# Shaping a minibinder against a DUF4404 family protein

The site on this target, a DUF4404 family protein from Porticoccaceae, posed a problem of mixed chemistry. Its helices displayed leucine, isoleucine, valine and methionine right beside lysine, arginine and glutamate. A binder had to cover the greasy side chains while leaving the charged ones either a partner or access to water.

The target sequence, possibly one domain of the protein, was: MTSEDLKTQIQELRQQLEYASKTDSHVKDMFGSLMEDIVVLATQGPEEVDAEGVKDQLEQRATDFENRHPRIASLMRQLMDLLAKMGI

The starting design, a 65-residue minibinder with three helices, was: SSPEERRRLREKSREALEMHRSGASDDEMIDFVRRFFREQGKSSQGAEIGAHLLVNLVIFRAAQQ

Computed backbone of the complex, before any changes:
Amino acid sequence: MTSEDLKTQIQELRQQLEYASKTDSHVKDMFGSLMEDIVVLATQGPEEVDAEGVKDQLEQRATDFENRHPRIASLMRQLMDLLAKMGI
Amino acid sequence: SSPEERRRLREKSREALEMHRSGASDDEMIDFVRRFFREQGKSSQGAEIGAHLLVNLVIFRAAQQ
């Protein structure tokens, strides 16, 4: 995986969240906390304990998005898979 | 992570937003946030990923105001 792929996936996720937030206030209200959780996950070291359960929470949010926002769910899972391949 | 890590993250996000509104480029914001994560002891890769994520959050917040 290249850093270009990661940058592109992050930008696409932001764009899809922006688009969805225009017509879905739940998405708008959760955008900040969602992005913060992904930042926390991505910056955890391989030996750090995920005491807050951020990975599980993000997986649940991706599942919650599947019905109304399947593209967002897909992008979240792709990003989490990419992070896992990088040892995160 | 801890409540303190979340607080520091939010503080840094606000600083980057101020940079953005003052005309800083995306690259300048990314450099700023990358340094923050490296100073906290995060790996080079984690710092890079985290910086891109946080700057995209900042861009979204700027568009909302």

All structures and binding effects described here were predicted by a model, and experiments might show otherwise.

At the start, the binder's third helix made most of the contacts. Its I49 lay against target L6, A42, L83 and M86, its L53 against target I10, I38 and V39, and its F60 against target E18, S21 and F31. Arginines on the first helix paired with acidic target residues. Each step mutated the running best and was compared with it.

Step 1. L53W and F60V, both on the third helix, sent computed binding sharply down. The tryptophan kept the leucine's contacts with target I10, I38 and V39 and also reached L13. The valine still met target E18 and F31 but traded S21 for R14, while binder R61 lost its salt bridge to target E36. Too much bulk at 53, too little at 60, or both could have been responsible. The starting design remained the running best.

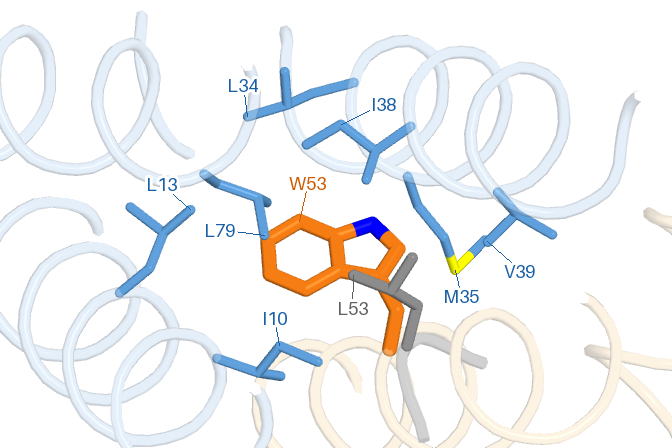
L53W is shown near target I10, L13, I38 and V39, with the old side chain gray, the new one orange and target residues blue. Here and below, any dashes link polar atoms that lie close in one sampled model; a bond that most other predictions lack is treated as absent in the text.

Step 2. With Q45K and L53A, computed binding went up. Binder Q45 had rested on target M86, whereas the lysine hydrogen-bonded to that residue's backbone and touched target I88. The alanine at 53 gave up target I10 and V39 and sat against M35 and I38. The binder also shifted, gaining a salt bridge from its D27 to target K7 and a hydrogen bond from its E48 to target S3, while its R6 let go of target E36 and D37. A smaller side chain may have let the helix settle differently, although neither mutation was tested alone. Both were carried forward.

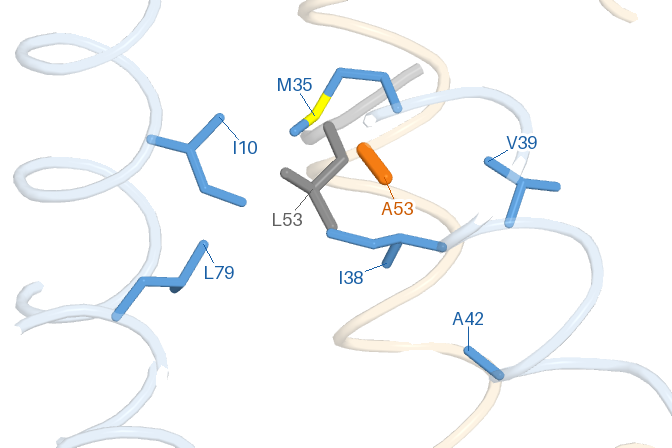
L53A is shown among target I10, M35, I38 and V39.

Step 3. K42R and F60M were predicted to be very harmful. In the loop before the third helix, the arginine preserved the lysine's hydrogen bond to the backbone of target T43 and added a salt bridge to target E48. The methionine retained target R14, E18 and F31 but lost the ring's contacts with D29 and G32. The recently gained links to target K7 and S3 also disappeared. A flexible chain was perhaps a poor substitute for a flat ring, and the pair was discarded.

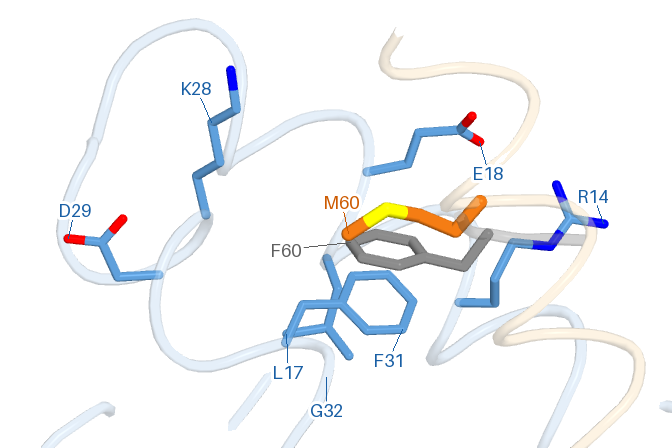
F60M is shown beside target R14, E18, D29, F31 and G32.

Step 4. Computed binding went down steeply with G41Q and R61H, and neither was kept. No reliable bound arrangement emerged, so only the old contacts offered clues. Binder R61, late in the third helix, had formed salt bridges with target D29 and E36, which a shorter, mostly neutral histidine would struggle to replace. Binder G41 had only grazed target P46, but glycine may have allowed a loop shape that glutamine resists.

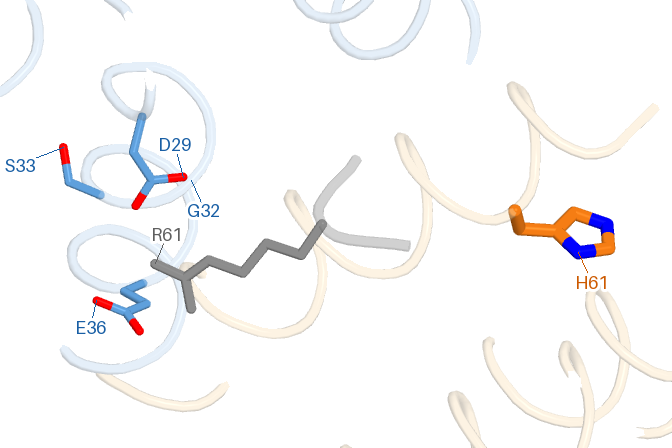
R61H is laid onto the earlier design's pose near target D29, G32 and E36.

Step 5. The combination of F37I, K45F and F60Y was predicted to be harmful. On the second helix, isoleucine touched target T43 as phenylalanine had. The new ring at 45 spread over target S3, L6, M86 and I88 but could not supply the lysine's hydrogen bond. The tyrosine at 60 kept target E18 and F31 and gained S21, leaving R14, D29 and G32. The binder shifted and lost its polar links to target K7 and S3, which may have outweighed the added packing. The running best stood.

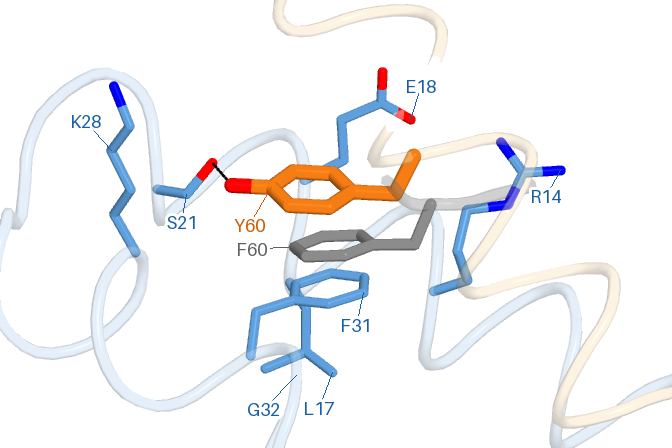
F60Y is shown with target R14, E18, S21 and F31.

Step 6. L9Q, D26E and M29L together brought computed binding up. On the first helix, the glutamine only brushed target V39, where the leucine had packed. On the second, the glutamate kept the aspartate's hydrogen bond to target Q11 and, being one carbon longer, also lay against it. Neither residue at 29 made steady contact with the target, so any effect there was probably indirect. Better reach toward Q11 was a plausible but unproven explanation. All three mutations entered the running best.

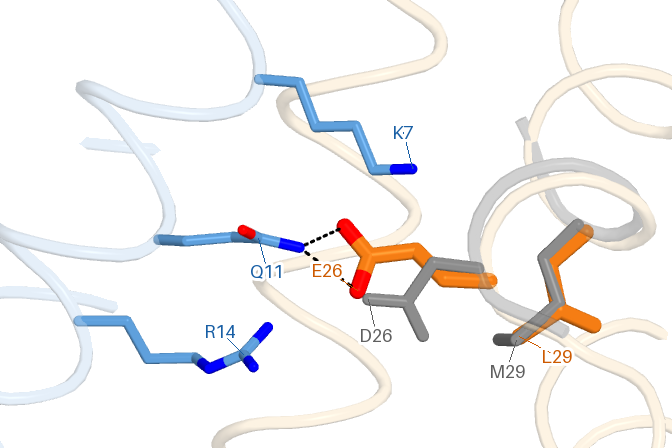
D26E and M29L are shown with target K7, Q11 and R14.

Step 7. K45Q and A53L, which restored two starting residues, drove computed binding far down. Locally, little seemed amiss. The glutamine hydrogen-bonded to the backbone of target M86, which the lysine only skimmed in the running best, and the leucine added target I10 and V39 to the alanine's contacts. Farther along the helix, however, binder N56, L57 and R61 lost target F31, G32 and D29, respectively. The larger residue at 53 may have propped that end away from the surface. The lysine and alanine stayed.

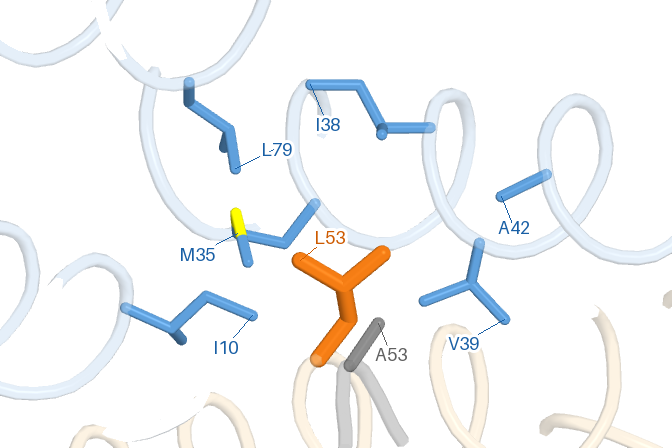
A53L is shown against target I10, M35, I38 and V39.

Step 8. E48G and L54R were predicted to do great harm, and both were dropped. The variant could not be placed on the target with confidence. Beforehand, binder E48 had lightly touched target S3 and L6, and binder L54 had leaned on target V39. Glycine tends to destabilize helices, and arginine would have brought a charge to a nonpolar contact, so either might have unsettled the third helix.

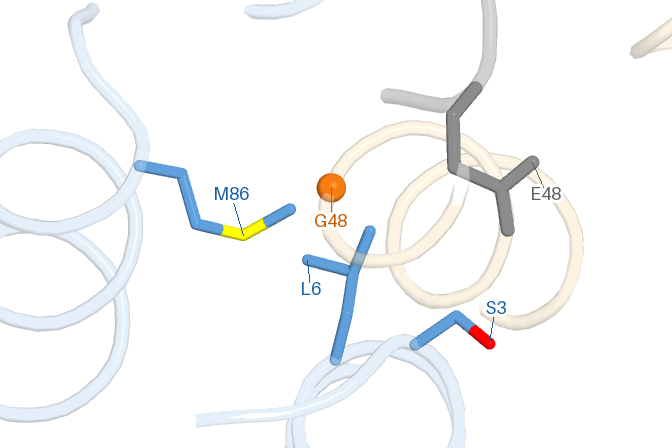
E48G is overlaid on the earlier design's pose beside target S3, L6 and M86.

Step 9. After E26D, F37M and A53L, computed binding went down a long way. The aspartate held the hydrogen bond to target Q11 without the glutamate's packing, and the methionine preserved the contact with target T43. Leucine at 53 again reached target I10 and V39, while binder I49, one turn away, lost target L6 and M86. This suggested that extra contacts at 53 came at a neighbor's expense, though the other mutations could have contributed. None was retained.

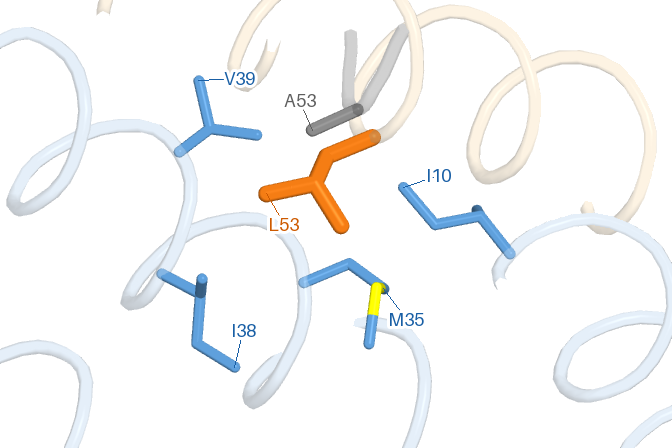
Target I10, M35, I38 and V39 surround the A53L mutation.

Step 10. L54W with F60N took computed binding down. Despite its size, the tryptophan found only the leucine's existing partner, target V39. The asparagine touched only target F31, whereas phenylalanine had also covered R14, E18 and G32, and binder R61 lost its salt bridge to target D29. A ring can pack on the carbon stems of charged side chains, which a short amide probably did less well. The running best was unchanged.

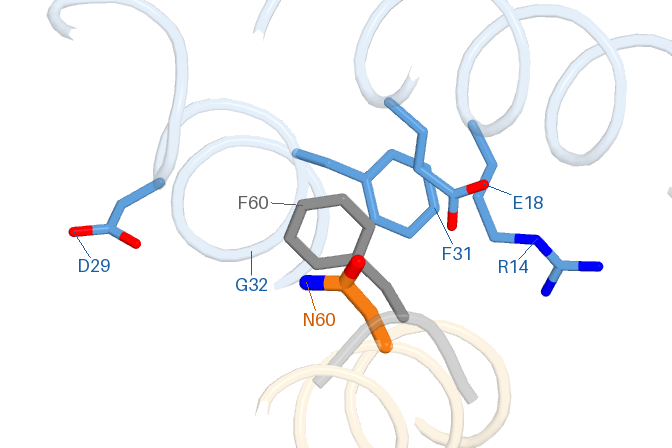
F60N is shown near target R14, E18, F31 and G32.

Step 11. Q9Y, L54A and I59Y were predicted to be strongly harmful. The tyrosine at 9 gained packing against target E36 and V39, the alanine at 54 nearly lost V39, and the tyrosine at 59 met target R14 as isoleucine had. First-helix arginines regained salt bridges to target E36 and D37, but the second helix lost its bonds to target Q11 and K7. As in steps 3 and 5, additional salt bridges from the first helix did not rescue the variant, which was set aside.

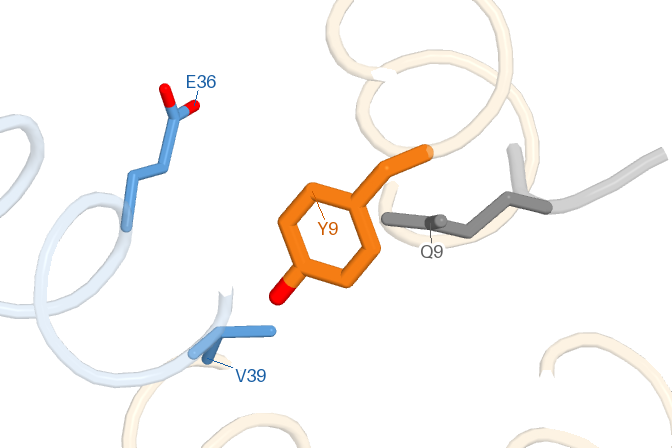
Q9Y is shown next to target E36 and V39.

Step 12. Computed binding went down markedly with G46K and I49L, early in the third helix. The glycine had scarcely met target A42 and T43, while the lysine rested on A42 and hydrogen-bonded to the backbone of target Q44. Leucine at 49 exchanged target M86 for I38. Elsewhere, binder A53 lost target M35 and binder R61 lost target D29. Added bulk or altered branching may have disturbed how the helix sat, but the contacts did not clearly explain so large a loss. Neither mutation was kept.

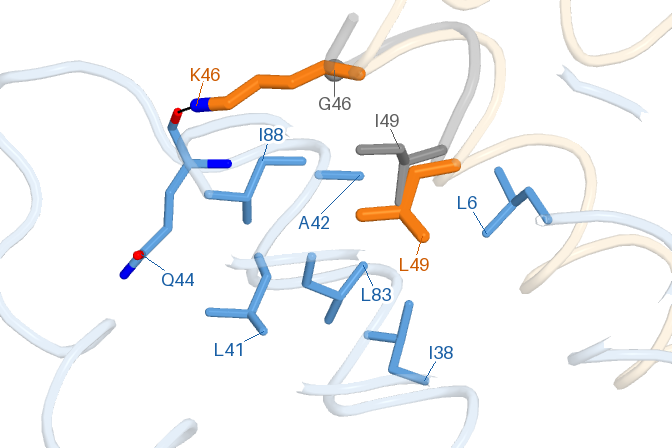
I49L and G46K are shown among target L6, I38, A42, Q44, L83 and I88.

Step 13. The prediction for K45P and A53L was severe harm, so the running best held. Proline replaced the lysine's faint contact with target M86 by an equally faint one with I88. Leucine once more added target I10 and V39, and binder I49 lost target L6 and M86, just as in step 9. Proline's rigid backbone may have mattered, but A53L had now accompanied large losses with different partners, making it the likelier cause.

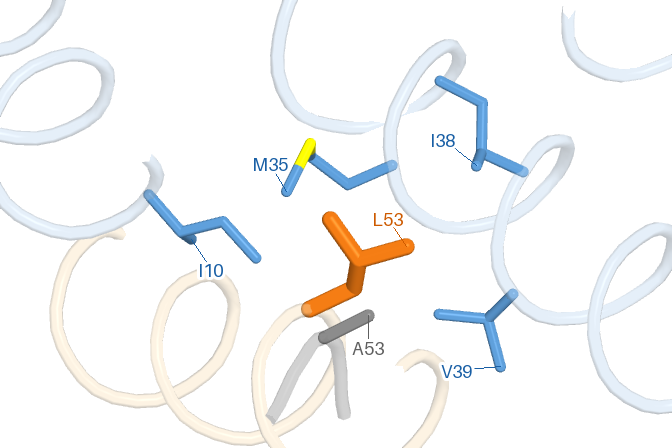
A53L is drawn with target I10, M35, I38 and V39.

Step 14. N56P and F60M pushed computed binding sharply down. Binder N56 had packed against target I10 and F31 and hydrogen-bonded to R14, whereas proline merely touched R14. Proline also lacks the backbone amide hydrogen needed inside a helix and may have distorted this one. The methionine retained only target F31 from the patch that phenylalanine had covered. Both mutations were plausible liabilities, and both were left behind.

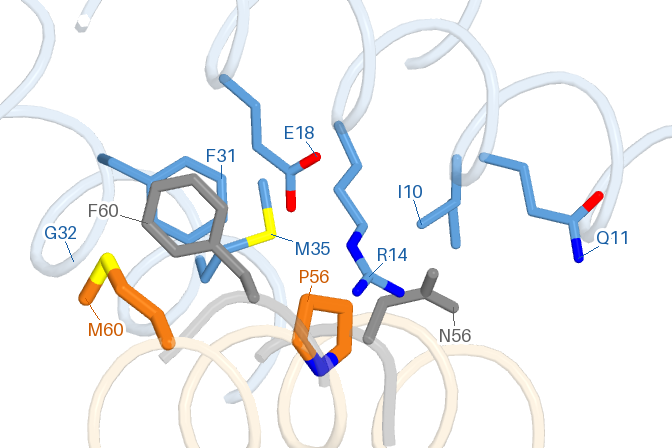
F60M and N56P are shown with target I10, R14, E18, F31 and G32.

Step 15. G50A and H52I, in the middle of the third helix, were predicted to be helpful. Glycine had made only glancing contact with target V39, A42 and T43, while alanine's methyl group settled on V39. Isoleucine met the same target residues as histidine, L6 and K7, but perhaps suited the leucine and the lysine's carbon stem better. Binder I30, F37 and F60 also gained target K7, V39 and L17, respectively. Alanine's preference for helices could have contributed too. The pair joined the running best.

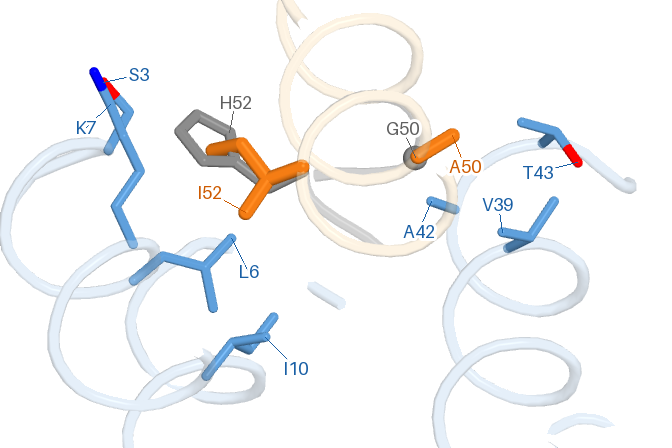
H52I and G50A are shown near target L6, K7, V39, A42 and T43.

Step 16. With Q9L, K45S and I52Y, computed binding went down. Leucine at 9 found no steady partner, where glutamine had grazed target V39. Serine touched target M1 but gave up the lysine's hydrogen bond to the backbone of target M86. Tyrosine kept target K7 and lost L6, and binder I30 no longer reached K7. The ring may have fitted this corner less well, though its effect could not be separated from the others. None of the three was adopted.

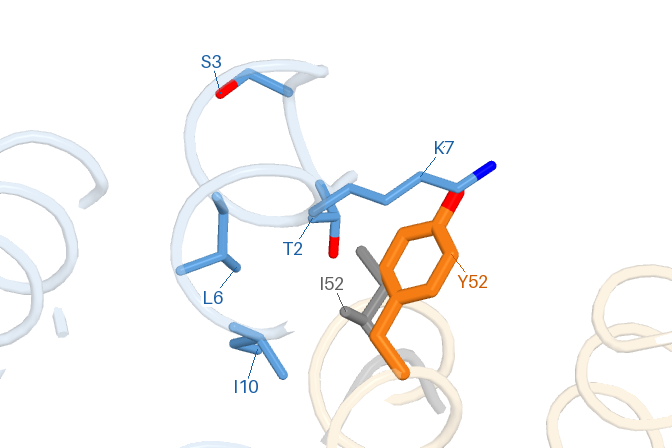
I52Y is shown beside target S3, L6, K7 and I10.

Step 17. A50G and I52N were predicted to be harmful. Glycine returned to skimming target V39, A42 and T43, and asparagine kept target L6 but lost K7. Binder F37 and F60 surrendered the contacts gained in step 15, and binder I49 left target L6 while regaining L83. The result fitted a preference for nonpolar packing at this pair of positions without showing which mattered more. Alanine and isoleucine were retained.

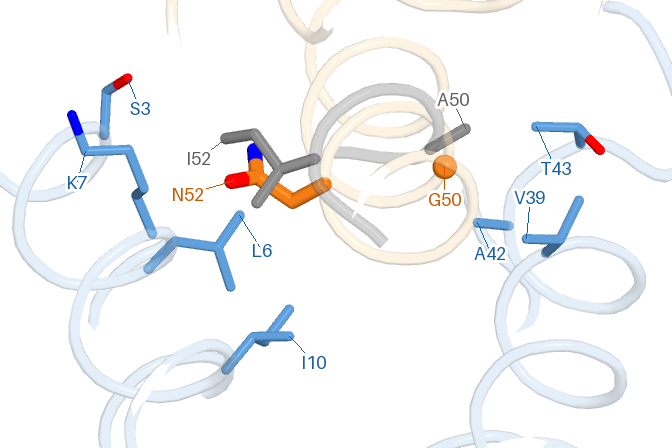
I52N and A50G are shown with target L6, K7, V39, A42 and T43.

The best design overall came from step 15, and its computed binding was far above that of the start. It carried L9Q, D26E, M29L, Q45K, G50A, H52I and L53A, and its interface was predicted with confidence.

Its sequence was: SSPEERRRQREKSREALEMHRSGASEDELIDFVRRFFREQGKSSKGAEIAAIALVNLVIFRAAQQ

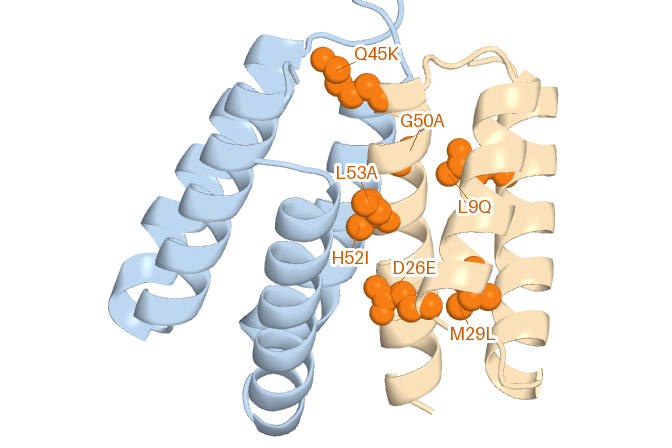
The whole final complex is shown with the target pale blue, the binder pale orange and the side chains that differ from the start as orange spheres.

The predictions favored a binder whose third helix carried the interface with nonpolar side chains of carefully matched size. Isoleucine at 49 covered target L6, A42, M86 and I88, and isoleucine at 52 lay on target L6 and K7. Small alanines at 50 and 53 faced target V39, M35 and I38, and leucine at 57 met target G32 and M35. Phenylalanine at 60 spanned target R14, L17, E18 and F31, and every variant that replaced it fared worse.

Around this strip, the favored design gave polar target groups a partner. Binder E26 engaged target Q11 and R14, binder D27 paired with target K7, and binder R61 paired with target E36. Binder E48 and N56 hydrogen-bonded to target S3 and R14, respectively, while lysines at 42 and 45 reached the target backbone at T43 and M86.

The predictions argued against leucine or tryptophan at 53, a charge at 54, and proline or added glycine in the middle of the third helix. Because mutations always came in groups, each of these preferences remained an inference. Across the steps, a close fit along the whole helix appeared to matter more for predicted binding than extra contacts at any one side chain.